# Editing a minibinder against integration host factor subunit alpha

The target is integration host factor subunit alpha from Nitrospirota, possibly one domain of it: MEFFVGSRRNIYMTKVDLIDVLFDNVGLLRNEAEDLVETILQTMKQTLAGGESIKISGFGTFNVRKKRSRRGRNPKTGEDIEITPRVVVTFHPSNGLKSMVE

The starting design is a minibinder of 84 residues: MSSSDEERERLQRRSNELIIMIVIGKAFFLVYKEWAEQNPEIDEDDVQENINDMRRSIRAQERMLAKVEDELDELDEEDEDEDQ

A model of the two together, with the target as the first chain:
């Protein structure tokens, strides 16, 4: 069964697609590719859940920040409302990629 | 020893590094989208902006990989032209 990477205009892909890329192109055994992808995904999930930033050399930095709850005001009624805590993620491309991204 | 062999080895290492970095970037894309879906309070415009930035970075890496693959193909063509 054949799989595509980046069909149409969107780069939606599955975990299996990532495993296949490593297996087909990097010369890893399939179980090595599976382990690598699982490790990458779990590490990234834990990093986002913990609110930590992560830098990937040659790709970029994901800056993860938690913003505190704050009070706001409903502009129509004037009532105080609570703006819930949220996590803000900002991606910064590496310098090597910046000239090609812009 | 051979400068062509050294250049091929260097380009192959760079190709492997770029492929791995592209996989890592795409893994971030998957995890970020999944995480954003589980946090519906996040501003959708902020999510889309981050997605667009990640897509552009992945595309830039894919262009870098294509250049390395072209250079490797050029070296392979040179070897095919030589009698060895």
């Amino acid at each position: 069964m054949e799989f595509f990477v980046g069909s149409r205009r969107n780069i939606y892909m599955t975990k299996v697609d990532l495993i296949d890329v490593l297996f087909d192109n990097v010369g890893l055994l399939r179980n090595e590719a599976e382990d690598l992808v699982e490790t990458i995904l779990q590490t990234m999930k834990q990093t986002l859940a913990g609110g930590e930033s992560i830098k990937i050399s040659g790709f970029g930095t994901f800056n993860v920040r938690k913003k505190r709850s704050r009070r706001g005001r409903n502009p129509k009624t004037g009532e105080d409302i609570e703006i819930t805590p949220r996590v803000v993620v900002t991606f910064h491309p590496s310098n090597g990629l910046k000239s090609m991204v812009e | 020893m051979s400068s062509s062999d050294e250049e091929r080895e260097r380009l192959q290492r760079r190709s492997n590094e770029l492929i791995i970095m592209i996989v890592i970037g795409k893994a971030f894309f998957l995890v970020y989208k999944e995480w954003a879906e589980q946090n519906p309070e996040i501003d959708e415009d902020d999510v889309q902006e981050n997605i667009n930035d990640m897509r552009r970075s992945i595309r830039a890496q894919e262009r870098m990989l294509a250049k390395v693959e072209d250079e490797l193909d050029e070296l392979d063509e040179e070897d095919e032209d030589e009698d060895q």

The binder meets its target with two helices. The first lays mostly nonpolar side chains against a helical surface that includes target Leu18, Leu22 and Met44, and reaches strand residues such as target Ile54 and Val89. The second covers target Phe59 and Phe91 and hydrogen-bonds to the backbone of target Gly58 and Val89.

All structures and binding effects here come from computation rather than measurement, and they may be mistaken. Each round edits the best design so far, called the parent sequence.

## Round 1: F29R and R56K

Binder Phe29, in the first helix, rests on target Ile11, and binder Arg56, in the second, on target Val101. As for F29R with R56K, the binder is predicted to end up binding about as well as before. Neither new residue keeps a steady contact, which suggests that the old contacts contribute little in this design. The parent sequence stays.

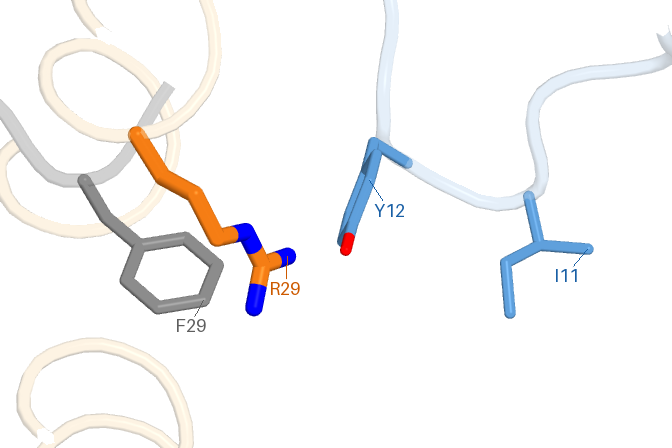
F29R beside target Ile11 and Tyr12, with the old side chain gray, the new one orange and target residues blue. In every panel, a dashed line is a polar contact in that particular model; the text counts only contacts that most of the models share.

## Round 2: M21L and L30V

In the first helix, binder Met21 lies against target Gly58 and Phe59, and binder Leu30 against target Met13 and Thr14. The modelled interaction of the M21L, L30V variant loses strength against the parent sequence. It cannot be placed reliably, so its contacts are unknown. Leucine is less adaptable than methionine, and valine is shorter than leucine and less suited to a helix, so either could be responsible. Both are dropped.

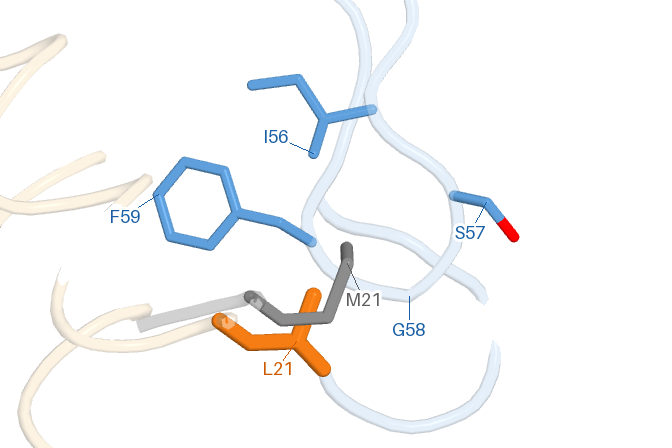
M21L with target Ile56, Ser57, Gly58 and Phe59.

## Round 3: N50V and R63Q

In the second helix, binder Asn50 hydrogen-bonds to the backbone of target Val89, while binder Arg63 grazes target Met100 and Val101. The binder is altered by N50V and R63Q, and its predicted grip stays as it was. Val50 now nestles against target Val89 and Thr90, perhaps making up for the lost hydrogen bond, and Gln63 only brushes Met100. Neither edit is kept.

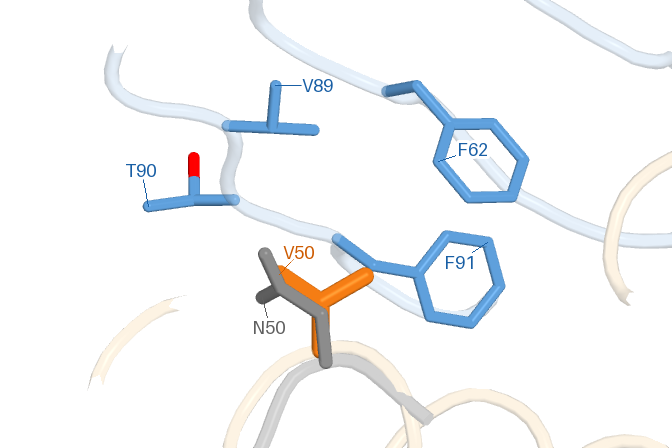
N50V with target Phe62, Val89, Thr90 and Phe91.

## Round 4: G25D and Q61V

Binder Gly25, in the first helix, just reaches target Phe59. Binder Gln61, in the second, leans on the same ring and hydrogen-bonds to the backbone of target Gly58. Our model suggests that G25D with Q61V hinders recognition of the target. No dependable arrangement emerges. Aspartate would put a charge beside a nonpolar ring, and valine cannot make the side-chain hydrogen bond, so both are plausible causes. The parent sequence stands.

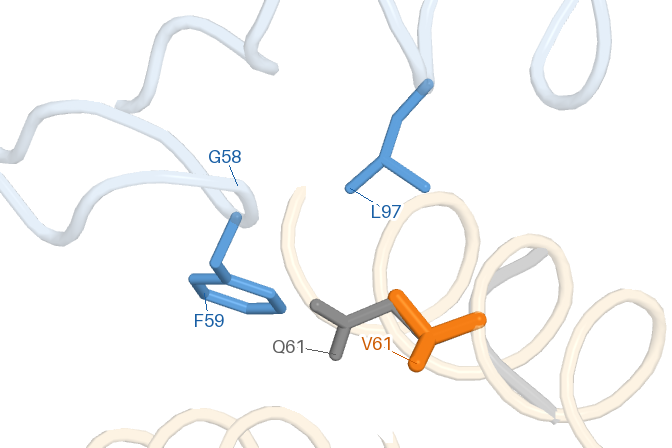
Q61V near target Gly58, Phe59 and Leu97, with the variant laid onto the earlier design's pose.

## Round 5: A60I and K67V

Along the second helix, binder Ala60 skims target Leu97, Met100 and Val101, and binder Lys67 has no lasting contact. With A60I and K67V, the predicted association seems to hold. Ile60 only grazes Val101 and Val67 stays free, so the added nonpolar surface apparently finds little to cover. A salt bridge appears between binder Asp43 and target Arg70 without evident benefit. The edits are set aside.

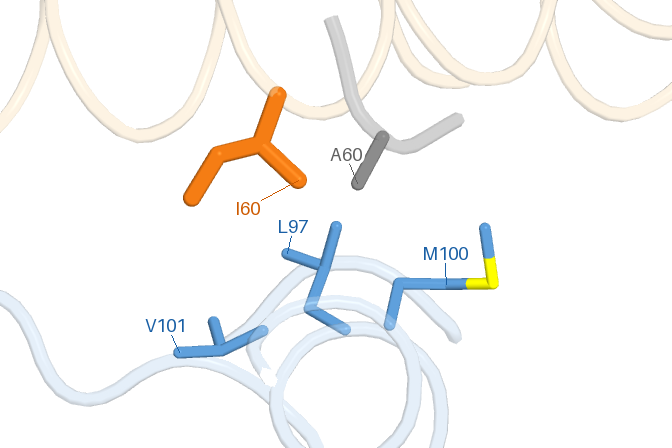
A60I with target Leu97, Met100 and Val101.

## Round 6: K26D and R56N

Binder Lys26, in the first helix, sits against target Met13 and Leu18, and binder Arg56 against target Val101. K26D with R56N is expected to leave binding as is. Asp26 and Asn56 keep the same partners. Reversing the charge at position 26 has no apparent cost, which suggests that lysine's positive charge does little among these nonpolar neighbors. The parent sequence is unchanged.

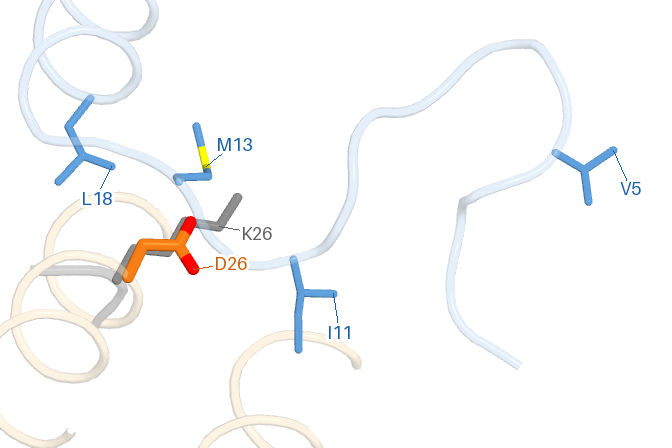
K26D with target Val5, Ile11, Met13 and Leu18.

## Round 7: L30V and I58V

Binder Leu30 touches target Met13 and Thr14, and binder Ile58, in the second helix, touches target Phe59. As for L30V with I58V, the binder ends up binding worse in the prediction. Its placement is uncertain. Each edit removes a carbon from a nonpolar contact and may leave a gap. L30V also featured in round 2, which casts suspicion on it, though it is never tested alone. Both edits are discarded.

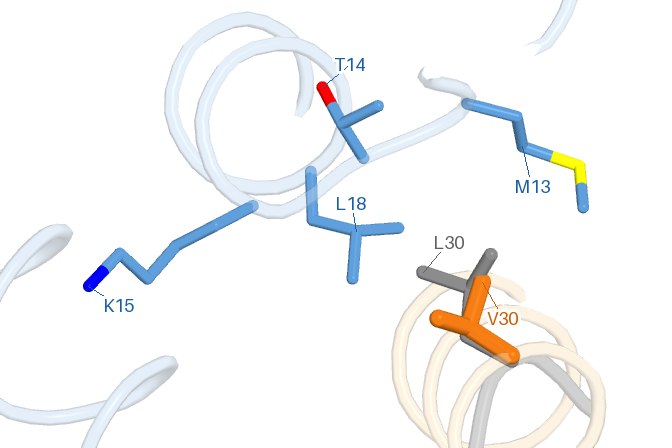
L30V with target Met13, Thr14, Lys15 and Leu18.

## Round 8: N16T and I20L

In the first helix, binder Asn16 brushes target Asn25 and Val26, and binder Ile20 brushes target Leu22. The computed interaction of the N16T, I20L variant keeps the strength of the parent sequence. Both new side chains settle against target Val26, but these contacts probably bury too little additional surface to matter. Neither edit goes forward.

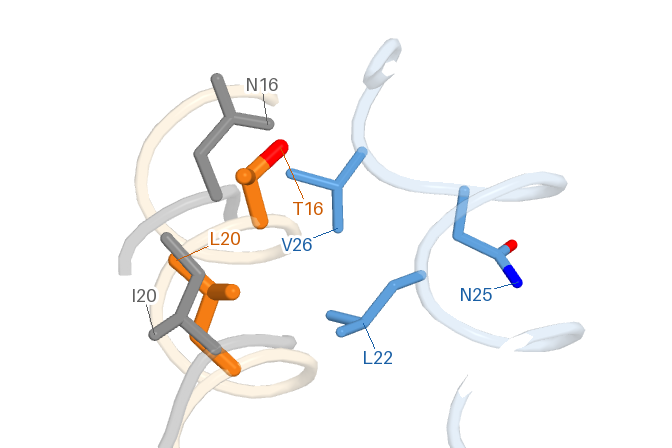
I20L and N16T with target Leu22, Asn25 and Val26.

## Round 9: I20V, I24Q and M64T

Binder Ile20 grazes target Leu22, and binder Ile24, one turn along, lies against target Ile40, Met44 and Ile56. In the second helix, binder Met64 meets target Met100. The binder is altered by I20V, I24Q and M64T, and its modelled grip is unchanged. Val20 and Thr64 keep their partners, while Gln24 retains only Ile56. Position 24 thus seems to tolerate a polar residue despite its nonpolar surroundings. The parent sequence stays.

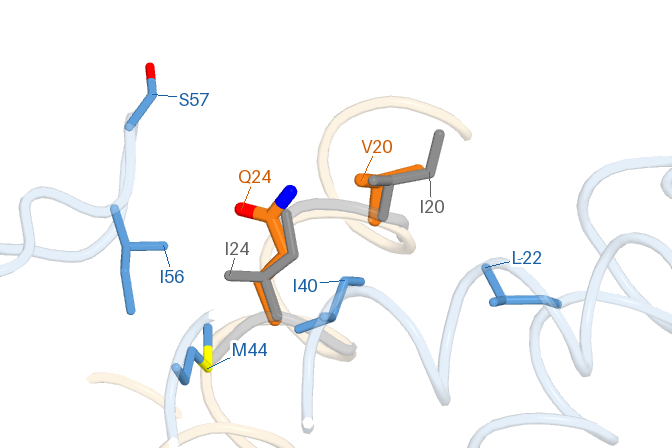
I24Q and I20V with target Leu22, Ile40, Met44, Ile56 and Ser57.

## Round 10: S15R and K26V

Binder Ser15, in the first helix, has no steady partner, and binder Lys26 lies against target Met13 and Leu18. Our model suggests that S15R with K26V enhances recognition of the target.

Arg15 hydrogen-bonds to both the side chain and the backbone of target Asn25, a reach that serine lacks. Val26 keeps lysine's partners, and binder Ile22 gains a contact with target Phe3. A nonpolar residue plausibly suits this patch better than either lysine or aspartate, but the two edits cannot be credited separately. This variant becomes the parent sequence.

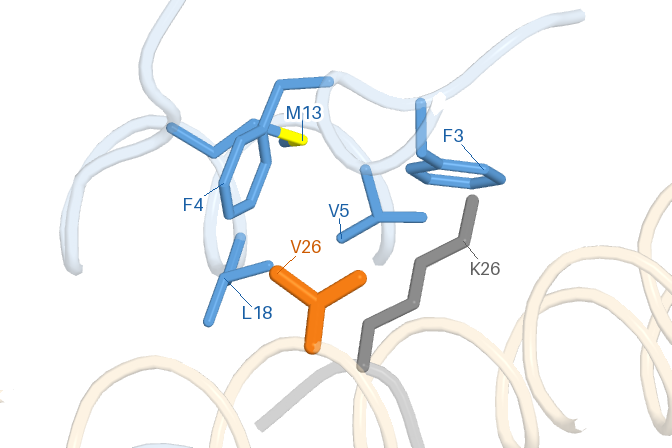
K26V with target Phe3, Phe4, Val5, Met13 and Leu18.

## Round 11: F28L and E62L

Binder Phe28, in the first helix, sits among target Met44, Ile54 and Phe62. Binder Glu62, in the second, hydrogen-bonds to the backbone of target Phe3. With F28L and E62L, the predicted association seems to deteriorate sharply.

Leu28 touches target Met44, Ile56, Phe59 and Phe62 but loses Ile54. Leu62 rests on target Phe3 and Val5 without a hydrogen bond. Leucine may fill the pocket less well than a ring, and the lost bond may have helped hold the target's N-terminal segment. Both edits are dropped.

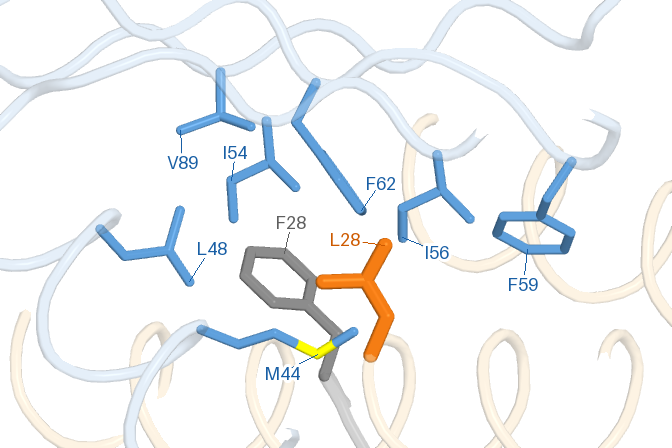
F28L with target Met44, Leu48, Ile54, Ile56, Phe59, Phe62 and Val89.

## Round 12: N16K, M21Q and V68I

In the current parent sequence, binder Asn16 leans on target Val26, while binder Met21 and the second-helix residue Val68 have no steady contacts. N16K, M21Q and V68I together are expected to improve binding.

Lys16 stays on target Val26, Gln21 brushes target Ser57 and Gly58, and Ile68 remains free. Elsewhere, binder Val26, Phe29 and Leu30 gain contacts with target Val5, Tyr12 and Met13, respectively, while binder Arg15 loses its bond to the backbone of target Asn25. Closer packing near the target's N-terminus may help, but the edited residues' own contacts do not explain the gain. All three edits enter the parent sequence.

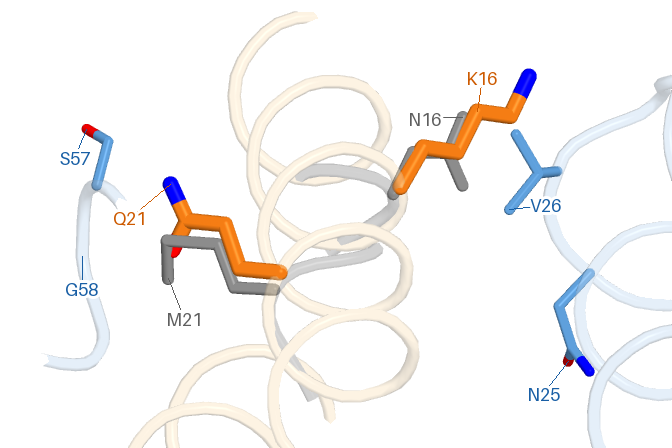
N16K and M21Q near target Asn25, Val26, Ser57 and Gly58, with the old binder laid onto the new pose.

## Round 13: I20Q, S57T and I58V

Binder Ile20 now rests on target Val26. In the second helix, binder Ser57 touches target Phe59 and Phe91, and binder Ile58 touches Phe59. As for I20Q, S57T and I58V, the binder is predicted to end up binding worse.

Gln20 keeps its partner, but Thr57 retains only Phe91, and Val58 meets target Val5 instead of Phe59. Binder Leu30 and Lys33 also lose target Tyr12, and binder Asn50 loses target Thr90. Uncovering Phe59 is a likely cost, consistent with the earlier I58V variant. The edits are not kept.

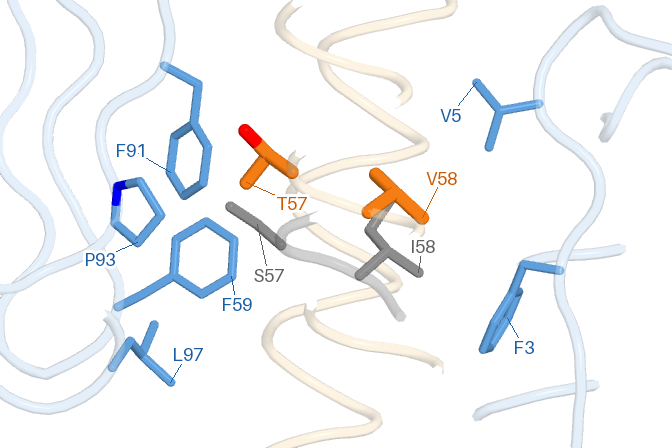
S57T and I58V with target Phe3, Val5, Phe59, Phe91, Pro93 and Leu97.

## Round 14: V23W, G25F and Q61L

Binder Val23, in the first helix, fits against target Leu18, Val21 and Leu22, and binder Gly25 skims target Phe59. Binder Gln61 bonds to the backbone of target Gly58 and touches target Leu97. The modelled interaction of the V23W, G25F, Q61L variant loses a great deal of strength against the parent sequence.

No trustworthy placement is found. Large rings probably crowd the spaces occupied by valine and glycine, and leucine cannot replace glutamine's hydrogen bond. The parent sequence stands.

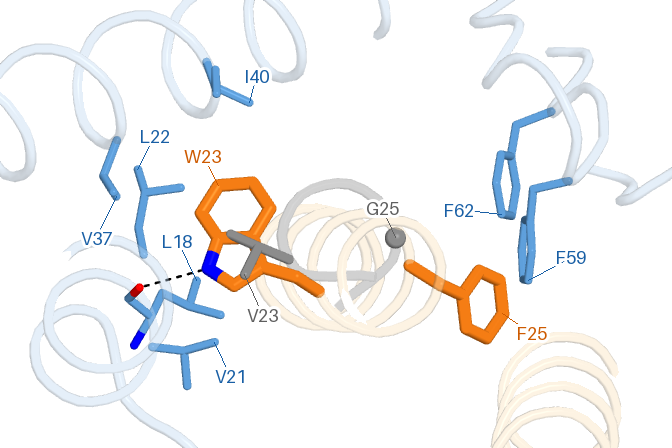
V23W and G25F with target Leu18, Val21, Leu22, Val37, Ile40, Phe59 and Phe62.

## Round 15: Q21W and E62A

Binder Gln21 brushes target Ser57 and Gly58, while binder Glu62 lies against target Phe3 and bonds to its backbone. The binder is altered by Q21W and E62A, and its predicted grip is greatly loosened. The model cannot settle on a complex. Tryptophan may be too bulky beside this target loop, and alanine, like leucine in round 11, cannot make glutamate's hydrogen bond. Both edits are discarded.

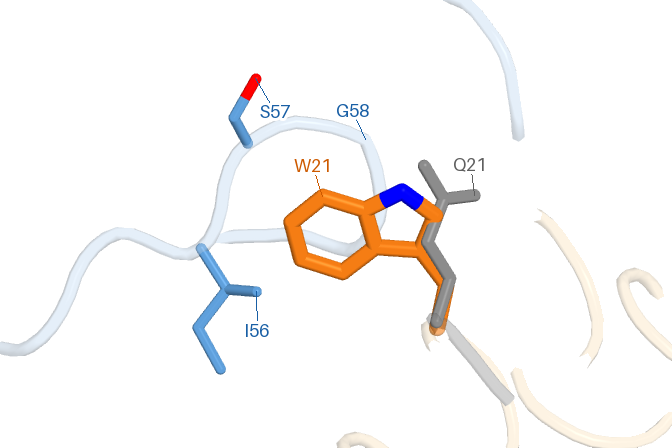
Q21W with target Ile56, Ser57 and Gly58.

## Round 16: D46A and R55M

In the second helix, binder Asp46 has no steady contact, whereas binder Arg55 bonds to the backbone of target Val5 and touches target Val5 and Ser7. Our model suggests that D46A with R55M hinders recognition of the target.

Ala46 stays free, and Met55 lies against target Ile11 instead. Binder Val26 loses target Phe3 and Val5, and binder Ile24 loses target Ile40. Binder Phe29 gains target Ile11 and binder Glu62 engages target Phe4, apparently without compensating. Arginine's hydrogen bond may help position the target's N-terminal segment. Neither edit is kept.

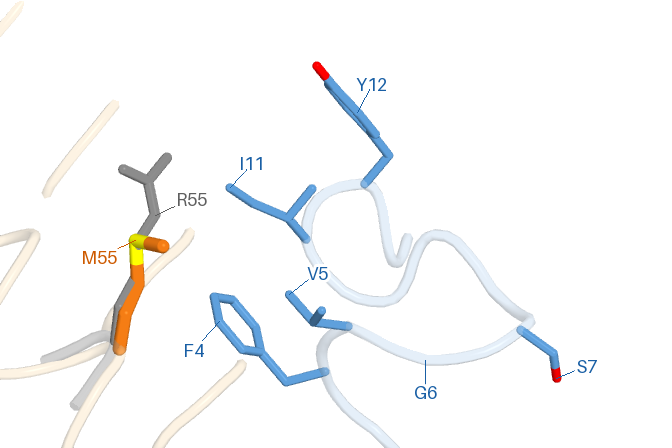
R55M with target Phe4, Val5, Gly6, Ser7, Ile11 and Tyr12.

## Round 17: I24Q and E41R

Binder Ile24 touches target Ile40 and Ile56, and binder Glu41, in the loop between the helices, has no steady partner. With I24Q and E41R, the predicted association seems to improve.

Gln24 only skims target Ile40, Met44 and Ile56, and binder Asn50 loses contact with target Thr90 and Phe91. Arg41 forms a backbone-to-backbone hydrogen bond with target Val87. Because I24Q belonged to a neutral variant in round 9, E41R is the likelier source of the gain, although the parent sequence differed then. The bond uses no side-chain atoms, so arginine may help indirectly by favoring this loop position. Both edits join the parent sequence.

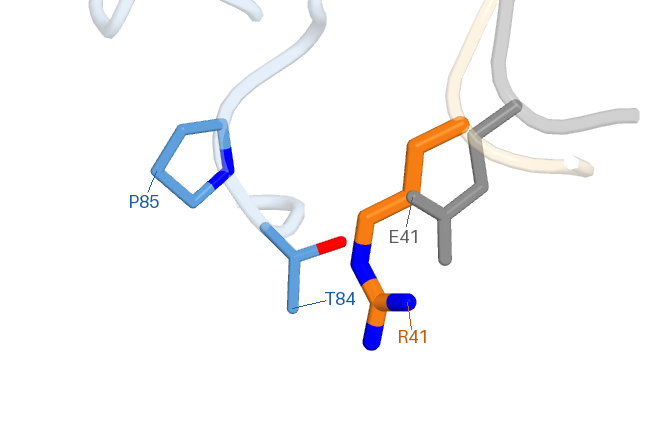
E41R with target Thr84 and Pro85.

## Round 18: R14N and G25A

Binder Arg14, in the first helix, makes no lasting contact, and binder Gly25 grazes target Ile56 and Phe59. R14N with G25A is expected to leave binding as is.

Asn14 stays free and Ala25 rests on target Phe59, so there seems to be room for a methyl group. Other contacts shuffle: binder Phe29, for example, trades target Val5 for Ile11, and binder Arg55 gains a bond to the backbone of target Arg9. The parent sequence is unchanged.

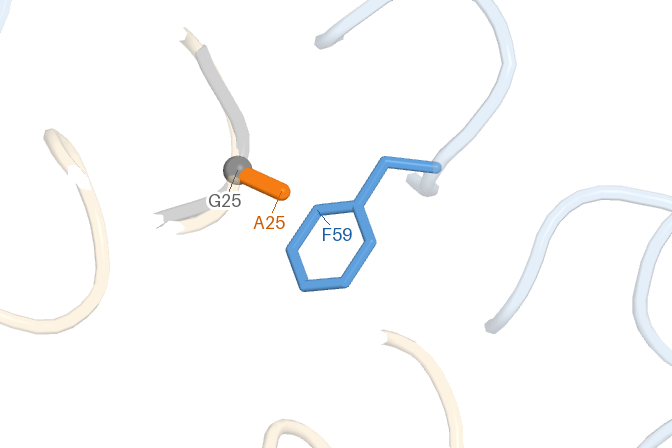
G25A with target Phe59.

## Round 19: R14N and F28L

Binder Arg14 has no steady partner, while binder Phe28 is surrounded by target Met44, Leu48, Ile54, Ile56 and Phe62. As for R14N with F28L, the binder ends up binding worse in the prediction.

Asn14 is again free, and Leu28 loses Leu48 and Ile54. Binder Gln24, Ala27 and Tyr32 gain contacts around the pocket, but others near the target's N-terminus disappear. Since R14N was tolerated in round 18, F28L is the probable cause: here, as in round 11, leucine fails to reach Ile54. Both edits are dropped.

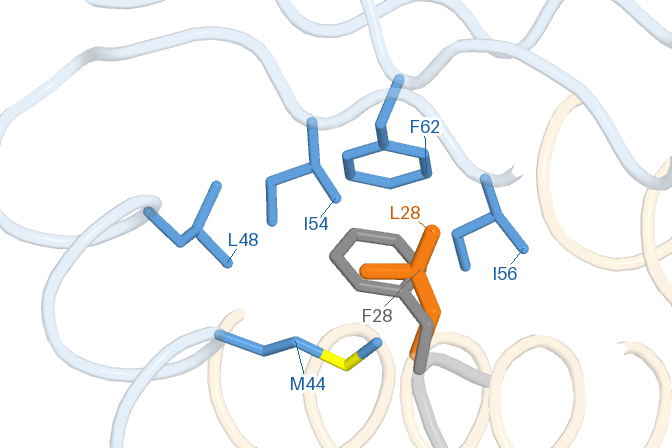
F28L with target Met44, Leu48, Ile54, Ile56 and Phe62.

## The final design

The best design comes from round 17 and carries S15R, N16K, M21Q, I24Q, K26V, E41R and V68I. It is predicted to bind far better than the start, and its interface is modelled with confidence.

Its sequence is: MSSSDEERERLQRRRKELIIQIVQGVAFFLVYKEWAEQNPRIDEDDVQENINDMRRSIRAQERMLAKIEDELDELDEEDEDEDQ

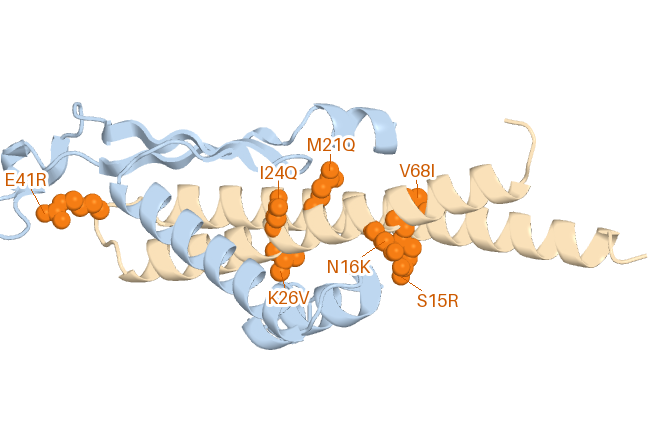
The whole final complex, with the target pale blue, the binder pale orange and side chains that differ from the start as orange spheres.

## What this target wants from a binder

The predictions favor a nonpolar core fitted closely by size. That means an aromatic ring at binder position 28, reaching target Ile54, compact valines at 23 and 26, leucine at 30 against target Met13, and isoleucine at 58 against target Phe59. Binder Ile19, Val31, Tyr32, Trp35 and Met54 also line the interface, but no round tests them.

Around this core, the predictions favor polar groups that reach the target's backbone. Binder Arg55 and Glu62 hold the target's N-terminal segment, binder Gln61 bonds to target Gly58, and the binder's loop pairs with target Val87 at position 41. Binder Arg15 adds a bond to target Asn25. Binder positions 14, 24, 50, 56, 60, 63, 64 and 67 seem more forgiving.

The predictions disfavor variants with large rings at binder positions 21, 23 or 25, a charge at 25, smaller side chains at 28, 30 or 58, or nonpolar replacements at 55, 61 or 62. Since every round combines edits, these preferences remain inferences, best supported where a pattern recurs.